# Designing a minibinder against a bulb-type lectin domain

The binder covers a patch of β-strands and adjoining loops, where aromatic and aliphatic side chains lie among lysines, polar groups and exposed backbone. This surface belongs to a bulb-type lectin domain-containing protein from Neopterygii, and the binder is a helical chain of 73 residues. All structures and outcomes here are predicted by a model, and none is measured in an experiment.

Target sequence: MSVNFLSKDQELRKGDYLMSNNKQWKAIFQNDGNFVIYGWKPVWASDTYGTDVFRLVMQEDCNLVLYNKDEQARWHTNTHVNGDFRSRLQLTDDGKLLVYKAGEELWSSANSKGIKH

Starting binder: QSEPLRIQLEFMLENPELLKIFAKYLELREAGKDTSELEQQPQEAPGGYENPAEIFEAARQNPEIVAAARRLR

Modelled complex:
Amino acid sequence: MSVNFLSKDQELRKGDYLMSNNKQWKAIFQNDGNFVIYGWKPVWASDTYGTDVFRLVMQEDCNLVLYNKDEQARWHTNTHVNGDFRSRLQLTDDGKLLVYKAGEELWSSANSKGIKH
Amino acid sequence: QSEPLRIQLEFMLENPELLKIFAKYLELREAGKDTSELEQQPQEAPGGYENPAEIFEAARQNPEIVAAARRLR
């Protein structure tokens, strides 16, 4: 059974994905470097195709970050908070990616593409 | 085919709810009816992604997807 979330300090590698609980949405870290939400059509992307990104990390500081192999951030949600929280990235049944800080929503794909570096 | 289009078509084939949208497209097309509502997107897809019309055209040229869509009817 596919899961719809990443917990703190978990990551996606290229080819890994989240699946919504209703199975209508897939968020996949693609081989080309992009992170894309698919429904019946693509509906959101990080726009990181063609970059040297290597892993997508849901950090305990609540920032969601795409890193290359040299640990350089290429994209992030800019949701860093001071402290150590139970952060979570979730793909909802509405086709949204949400970043949470201990249950509080900090970021949504519905109103952000994230920040590229 | 691009990686995004291959992923989309594979997801469509694996998911009956998504396949139903394509099956509706085929039904309208075969009846000679307008398909533009299903092909339109109010907003352009994020850069580098296929629009609905490209997805439907690629799916229509994939015999496995077409056969799967026809079995849903």

Each trial makes changes to the running best binder and is compared with it. Residues belong to the binder unless marked as the target's.

## Trial 1

With p.Phe11Asp and p.Leu18Phe, computed binding goes down sharply. The model cannot place the variant reliably. In the starting design, Phe11 on helix 1 rests against target Met19, Gln24, Trp25, Lys26, Tyr38 and Gly39, while Leu18 on helix 2 meets target Gly39 and Trp40. Putting a small, charged aspartate into a ring's broad seat is probably costly, though Phe18 may also crowd its site.

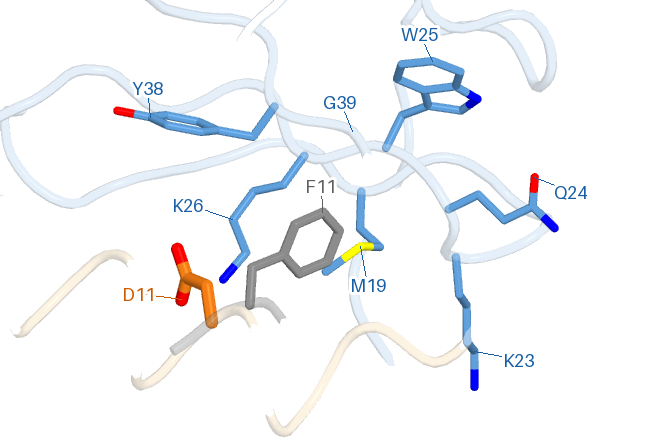
The p.Phe11Asp change, overlaid on the earlier pose near target Met19, Trp25 and Tyr38, with the old side chain gray, the new one orange and target residues blue. Here and below, any dashes link polar atoms that lie close in one sampled model; the discussion ignores those that don't recur across predictions.

## Trial 2

Combining p.Glu3Ile, p.Gln40Trp and p.Gln41Met sends computed binding far down. No dependable pose emerges. Glu3, on helix 1, had packed against target Gln30 and Asn31 and hydrogen-bonded to the backbone of target Asn31 and Asp32, bonds an isoleucine side chain cannot make. Both loop glutamines only grazed target Lys41, but their greasier replacements could share the blame.

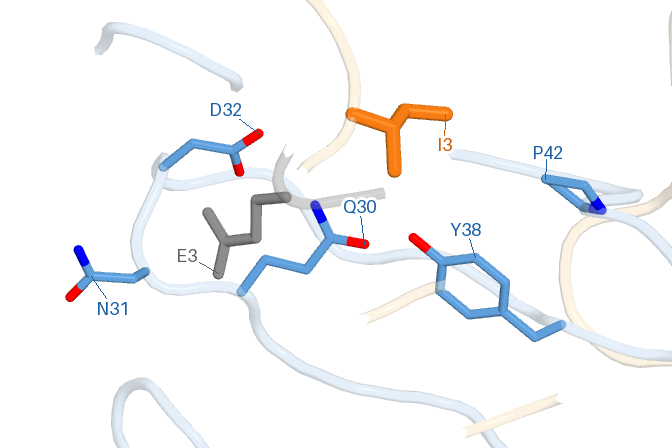
The p.Glu3Ile change, overlaid on the earlier pose beside target Gln30, Asn31 and Asp32.

## Trial 3

The pair p.Glu3Ala and p.Leu18Glu brings computed binding down steeply. The binder's placement becomes uncertain. Alanine removes the like charge near target Asp32, but also gives up Glu3's hydrogen bonds. Glutamate at 18 puts a charge where leucine covered target Trp40. Either could explain the loss.

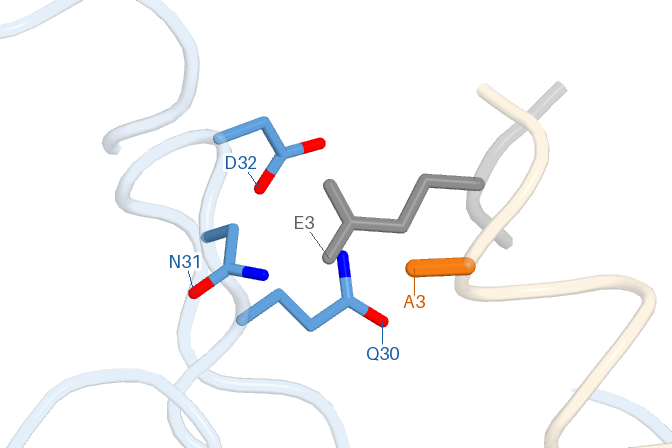
The p.Glu3Ala change beside target Gln30, Asn31 and Asp32.

## Trial 4

After p.Ile7Met and p.Leu38Ile, computed binding goes down a long way. There is no trustworthy pose to inspect. Ile7, on helix 1, had fitted against target Ile28, Gln30 and Tyr38, and loop residue Leu38 had brushed target Trp40. Both swaps stay hydrophobic, so side-chain shape may matter at one or both sites.

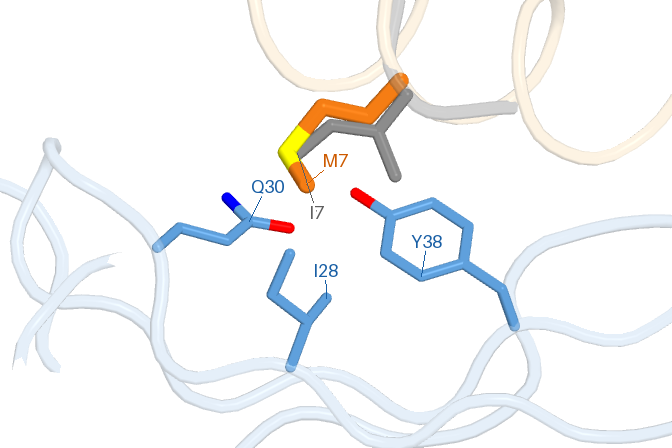
The p.Ile7Met change, overlaid on the earlier pose near target Ile28, Gln30 and Tyr38.

## Trial 5

Under p.Glu3Lys and p.Ile55Arg, computed binding drops heavily. The model finds no convincing arrangement. Lysine might complement target Asp32, but cannot accept hydrogen bonds as Glu3 can. On helix 3, Ile55 had leaned on target Lys41, where arginine would bring two positive charges together.

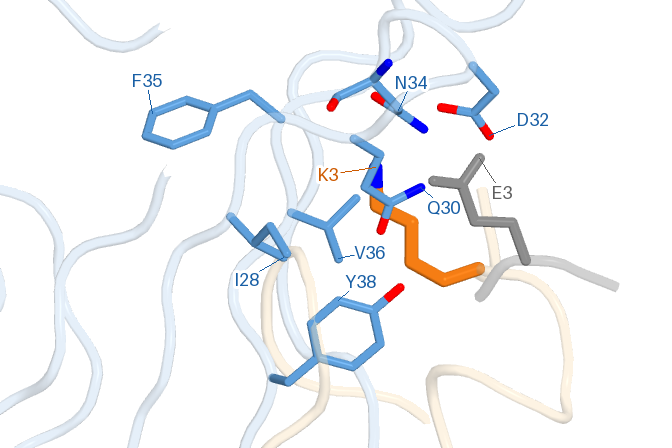
The p.Glu3Lys change, overlaid on the earlier pose near target Gln30, Asp32 and Asn34.

## Trial 6

With p.Leu38Phe and p.Ala45Ser, computed binding goes up sharply, and this becomes the running best. Both positions are in a loop. Phe38 only brushes target Trp40, as leucine did, and position 45 has no steady target contact before or after. Elsewhere, Glu17 on helix 2 now packs against target Gln24. These modest differences do not explain so large a gain.

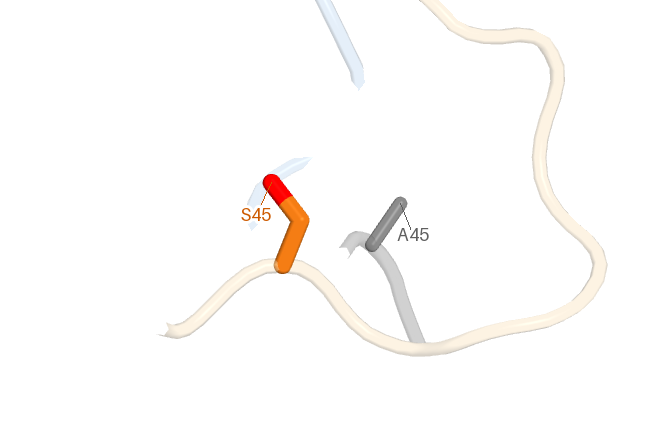
The p.Ala45Ser change, with no target residue near enough to draw.

## Trial 7

Introducing p.Phe11His and p.Glu50Asp makes computed binding go down. His11 keeps much of phenylalanine's seat and hydrogen-bonds to the backbone of target Gln24, but no longer packs on target Lys26. Asp50, in the loop, loses a faint touch on target Pro42, and Gln8 loses its bond to the backbone of target Trp40. A smaller, more polar ring probably suits position 11 less well.

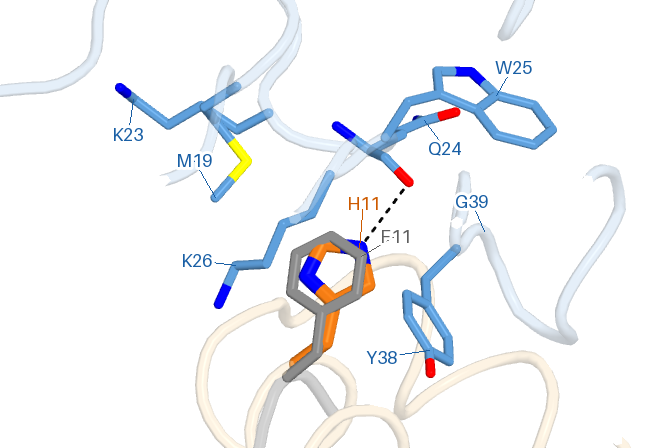
The p.Phe11His change among target Met19, Gln24, Trp25, Lys26 and Tyr38.

## Trial 8

The pair p.Tyr49Phe and p.Glu50Ile sends computed binding up, and both changes are kept. Loop residue Tyr49 had hydrogen-bonded to target Asn34 and packed on target Val36 and Pro42. Lacking the hydroxyl, Phe49 lies along target Pro42, Val43, Trp44 and Ala45. This hydrophobic stretch may be worth more than the lost bond. Ile50 grazes target Pro42 as glutamate did, and may also contribute.

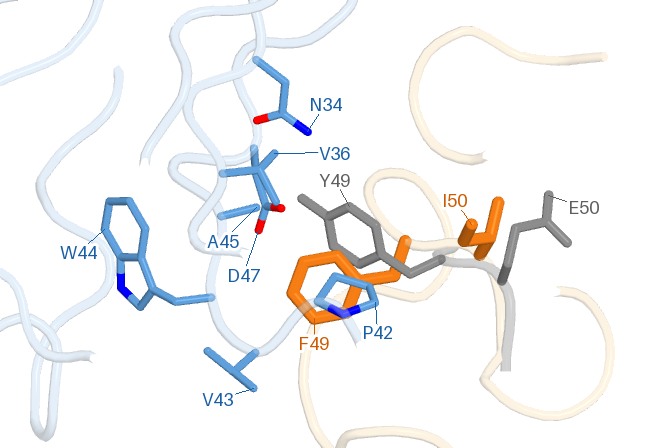
The p.Tyr49Phe and p.Glu50Ile changes near target Asn34, Pro42, Trp44 and Ala45.

## Trial 9

Together, p.Glu3Arg and p.Phe49Ala take computed binding far down. Arg3 loses the backbone bonds and only skims target Lys14, Gly15 and Asn31. Ala49 meets target Val36 and Pro42 but no longer reaches target Val43, Trp44 or Ala45. Ile7 also trades target Gln30 and Tyr38 for target Tyr17 and Lys26, suggesting that helix 1 is disturbed.

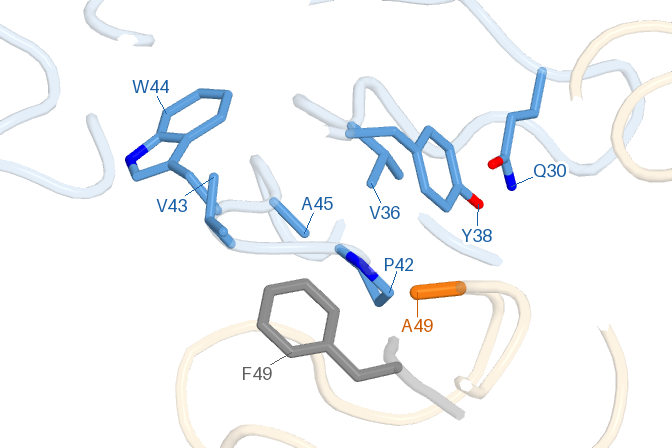
The p.Phe49Ala change near target Val36, Pro42 and Trp44.

## Trial 10

With p.Gln61Lys and p.Ala67Glu, computed binding holds about level, and neither is kept. These positions, on helices 3 and 4, make no steady target contact in either form, which probably explains why they tolerate charge.

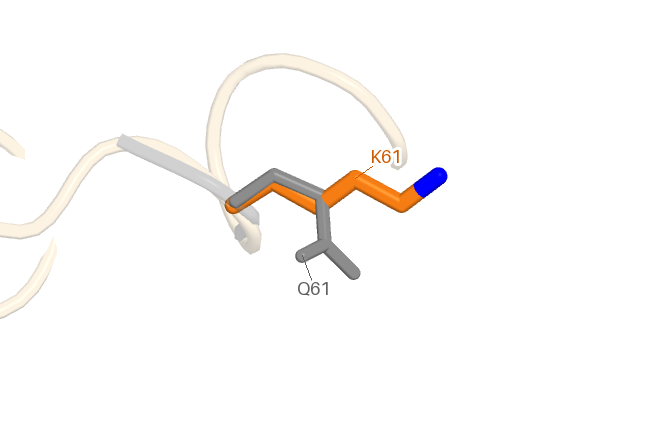
The p.Gln61Lys change, with no target residue within drawing range.

## Trial 11

Making p.Glu39Asp and p.Glu44Gln leaves computed binding essentially unchanged, so the running best stays. Loop position 39 has no lasting target contact either way. Gln44 gives up glutamate's glancing contact with target Lys113, which appears to matter little despite the opposite charges.

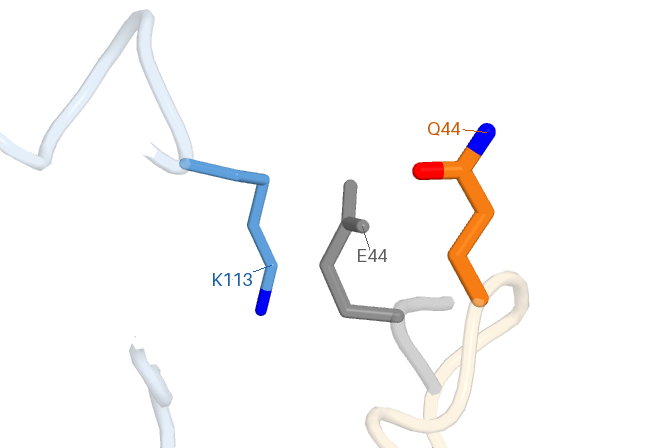
The p.Glu44Gln change near target Lys113.

## Trial 12

With p.Gln8Arg and p.Phe11Met, computed binding goes down steeply. The predicted placement is unreliable. Gln8, on helix 1, had packed on target Tyr38 and Lys41 and hydrogen-bonded to the backbone of target Gly39 and Trp40. Arginine brings length and positive charge near that lysine, while methionine lacks Phe11's flat face. Both are plausible causes.

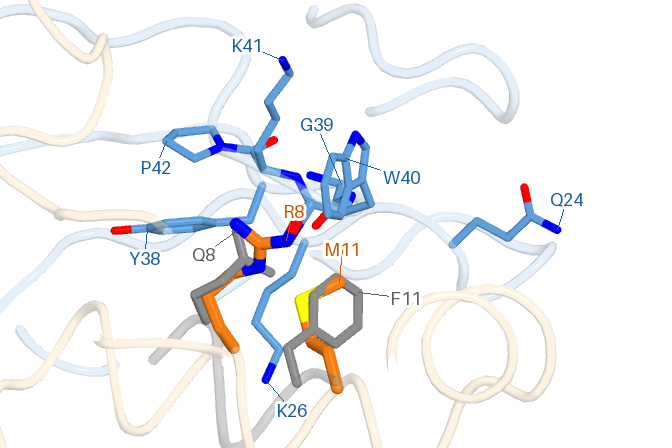
The p.Phe11Met and p.Gln8Arg changes near target Lys26, Tyr38, Trp40 and Lys41.

## Trial 13

Pairing p.Ile7Leu with p.Phe49Val pushes computed binding far down. Leu7 only grazes target Lys26 and Ile28, losing isoleucine's snug fit. Val49 retreats to target Val36 and Pro42, as alanine did, and Glu3 loses its packing on target Gln30 and Asn31. New hydrogen bonds, including those from the Gly48 backbone to target Gln30 and Asn34, apparently cannot compensate.

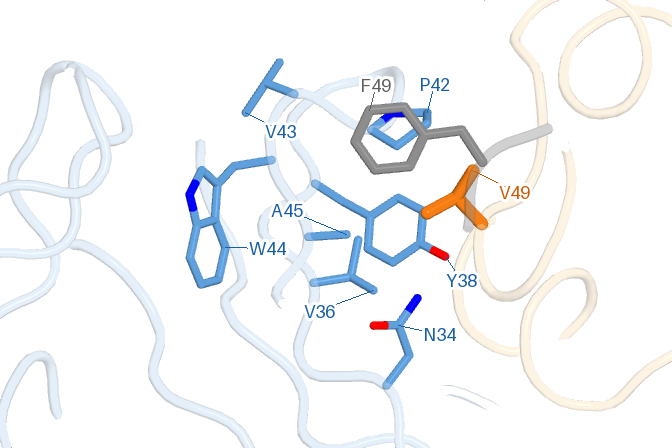
The p.Phe49Val change near target Val36, Pro42 and Ala45.

## Trial 14

After p.Gln8Tyr and p.Phe38His, computed binding falls markedly. The model settles on no credible pose. Tyrosine replaces Gln8's slim, hydrogen-bonding amide with a bulky ring. Phe38, which packs on target Trp40 in the running best, becomes more polar and may cover that indole less well.

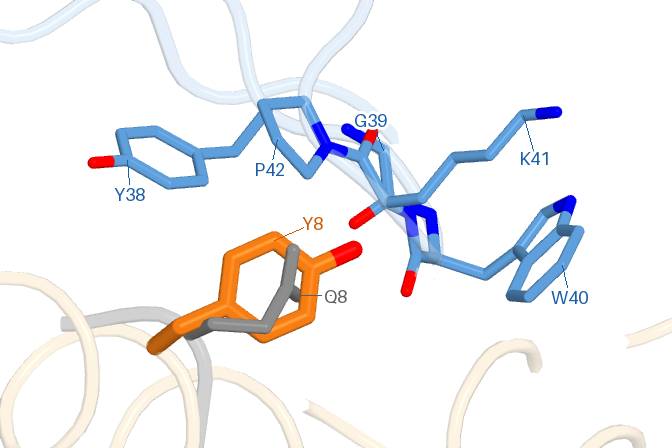
The p.Gln8Tyr change, overlaid on the earlier pose beside target Tyr38, Gly39 and Trp40.

## Trial 15

With p.Leu26Glu, p.Glu44Gln and p.Phe49Leu, computed binding goes up, and all three carry forward. Leu49 holds target Pro42 and Ala45 while releasing target Val43 and Trp44, so a ring seems unnecessary. Position 26, on helix 2, remains without steady target contact, and Gln44 again lets go of target Lys113. Gln8's bond to the backbone of target Trp40 and Pro52's packing on target Lys41 also disappear. The contacts do not account for the gain.

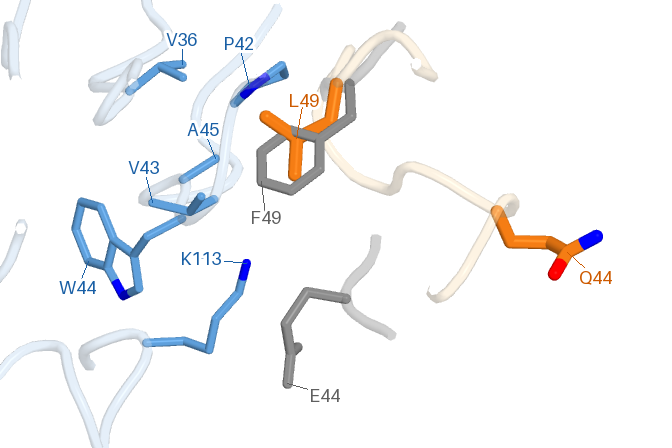
The p.Phe49Leu and p.Glu44Gln changes near target Pro42, Ala45 and Lys113.

## Trial 16

The combination p.Pro4Met, p.Gln8Tyr and p.Glu17Asn drives computed binding sharply down. Met4, on helix 1, packs on target Gln30, which proline only brushed. Tyr8 adds packing and a backbone bond at target Trp40, and Asn17 hydrogen-bonds to target Gln24 where glutamate packed. However, the pose shifts, and Glu3 loses its hold on target Gln30 and Asn31. The local gains may come at the expense of the overall fit.

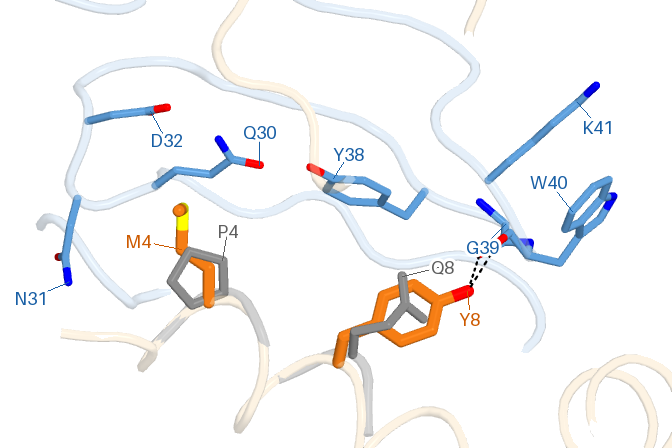
The p.Gln8Tyr and p.Pro4Met changes near target Gln30, Tyr38 and Trp40, with the old binder overlaid on the new pose.

## Trial 17

Under p.Glu3Arg and p.Gln8Asp, computed binding goes far down. No reliable complex is predicted. Arginine removes the carboxylate that bonded to the backbone of target Asn31 and Asp32. Aspartate is shorter than Gln8 and lacks its hydrogen-bond donor, so it may fail to engage target Gly39.

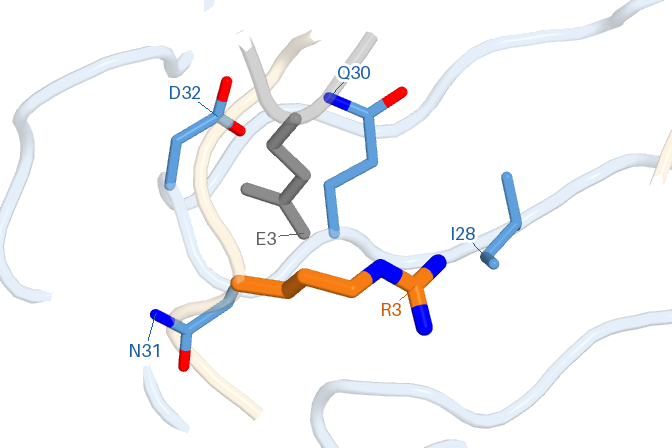
The p.Glu3Arg change, overlaid on the earlier pose beside target Gln30, Asn31 and Asp32.

## Trial 18

With p.Glu14Arg, p.Phe38Leu and p.Leu49Val, computed binding goes down heavily. Glu14, on helix 1, had formed a salt bridge with target Lys26, whereas the like-charged Arg14 makes no steady contact. Leu38 merely brushes target Trp40, and Val49 swaps target Ala45 for target Val36. Glu3 also slips off target Gln30 and Asn31. Any of these losses could contribute.

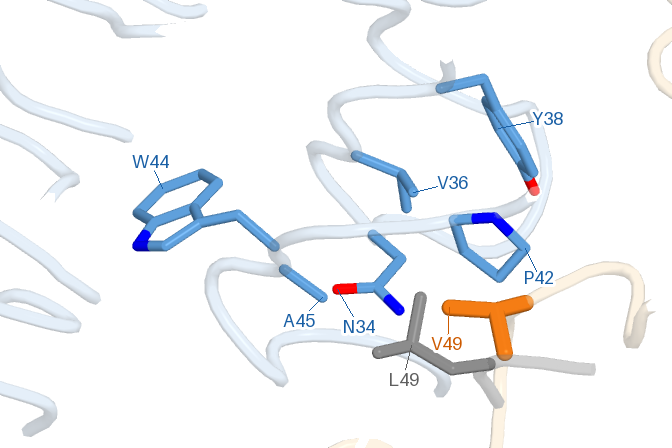
The p.Leu49Val change near target Val36, Pro42 and Ala45.

## What this target wants

The best design comes from trial 15, with a confidently modelled interface and computed binding far above the start. Relative to the starting binder, it carries p.Leu26Glu, p.Leu38Phe, p.Glu44Gln, p.Ala45Ser, p.Tyr49Leu and p.Glu50Ile.

Final binder: QSEPLRIQLEFMLENPELLKIFAKYEELREAGKDTSEFEQQPQQSPGGLINPAEIFEAARQNPEIVAAARRLR

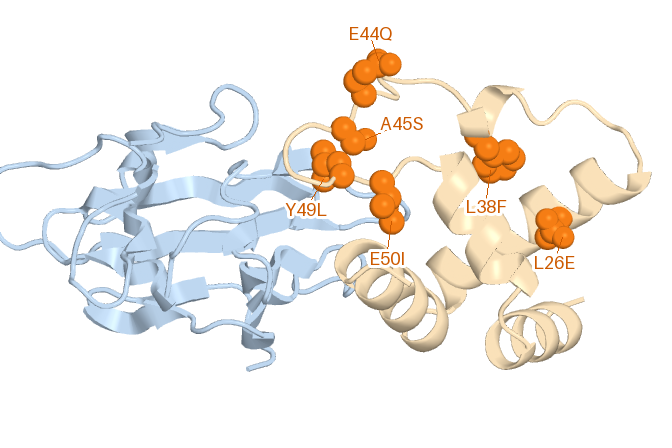
The final complex, with the target pale blue, the binder pale orange and side chains that differ from the start as orange spheres.

Every trial combines changes, so preferences at single positions are inferences. On helix 1, the predictions favor keeping Glu3 for the backbone of target Asn31 and Asp32, despite the nearby like charge. They also favor branched Ile7 against target Ile28 and Tyr38, Gln8's amide at target Gly39, Phe11's nonpolar ring in its broad seat, and acidic Glu14 opposite target Lys26.

Around target Trp40, the favored design places a hydrophobic shell of Leu18, Ile21, Phe38, Pro52 and Phe56, with Ile55 against target Lys41. At position 49, the predictions prefer leucine or phenylalanine, which span target Pro42 and Ala45, with Ile50 alongside.

They argue against alanine or valine at 49, replacing Glu3, Ile7, Gln8 or Phe11, placing charge in the hydrophobic shell, and setting arginine beside the target's lysines.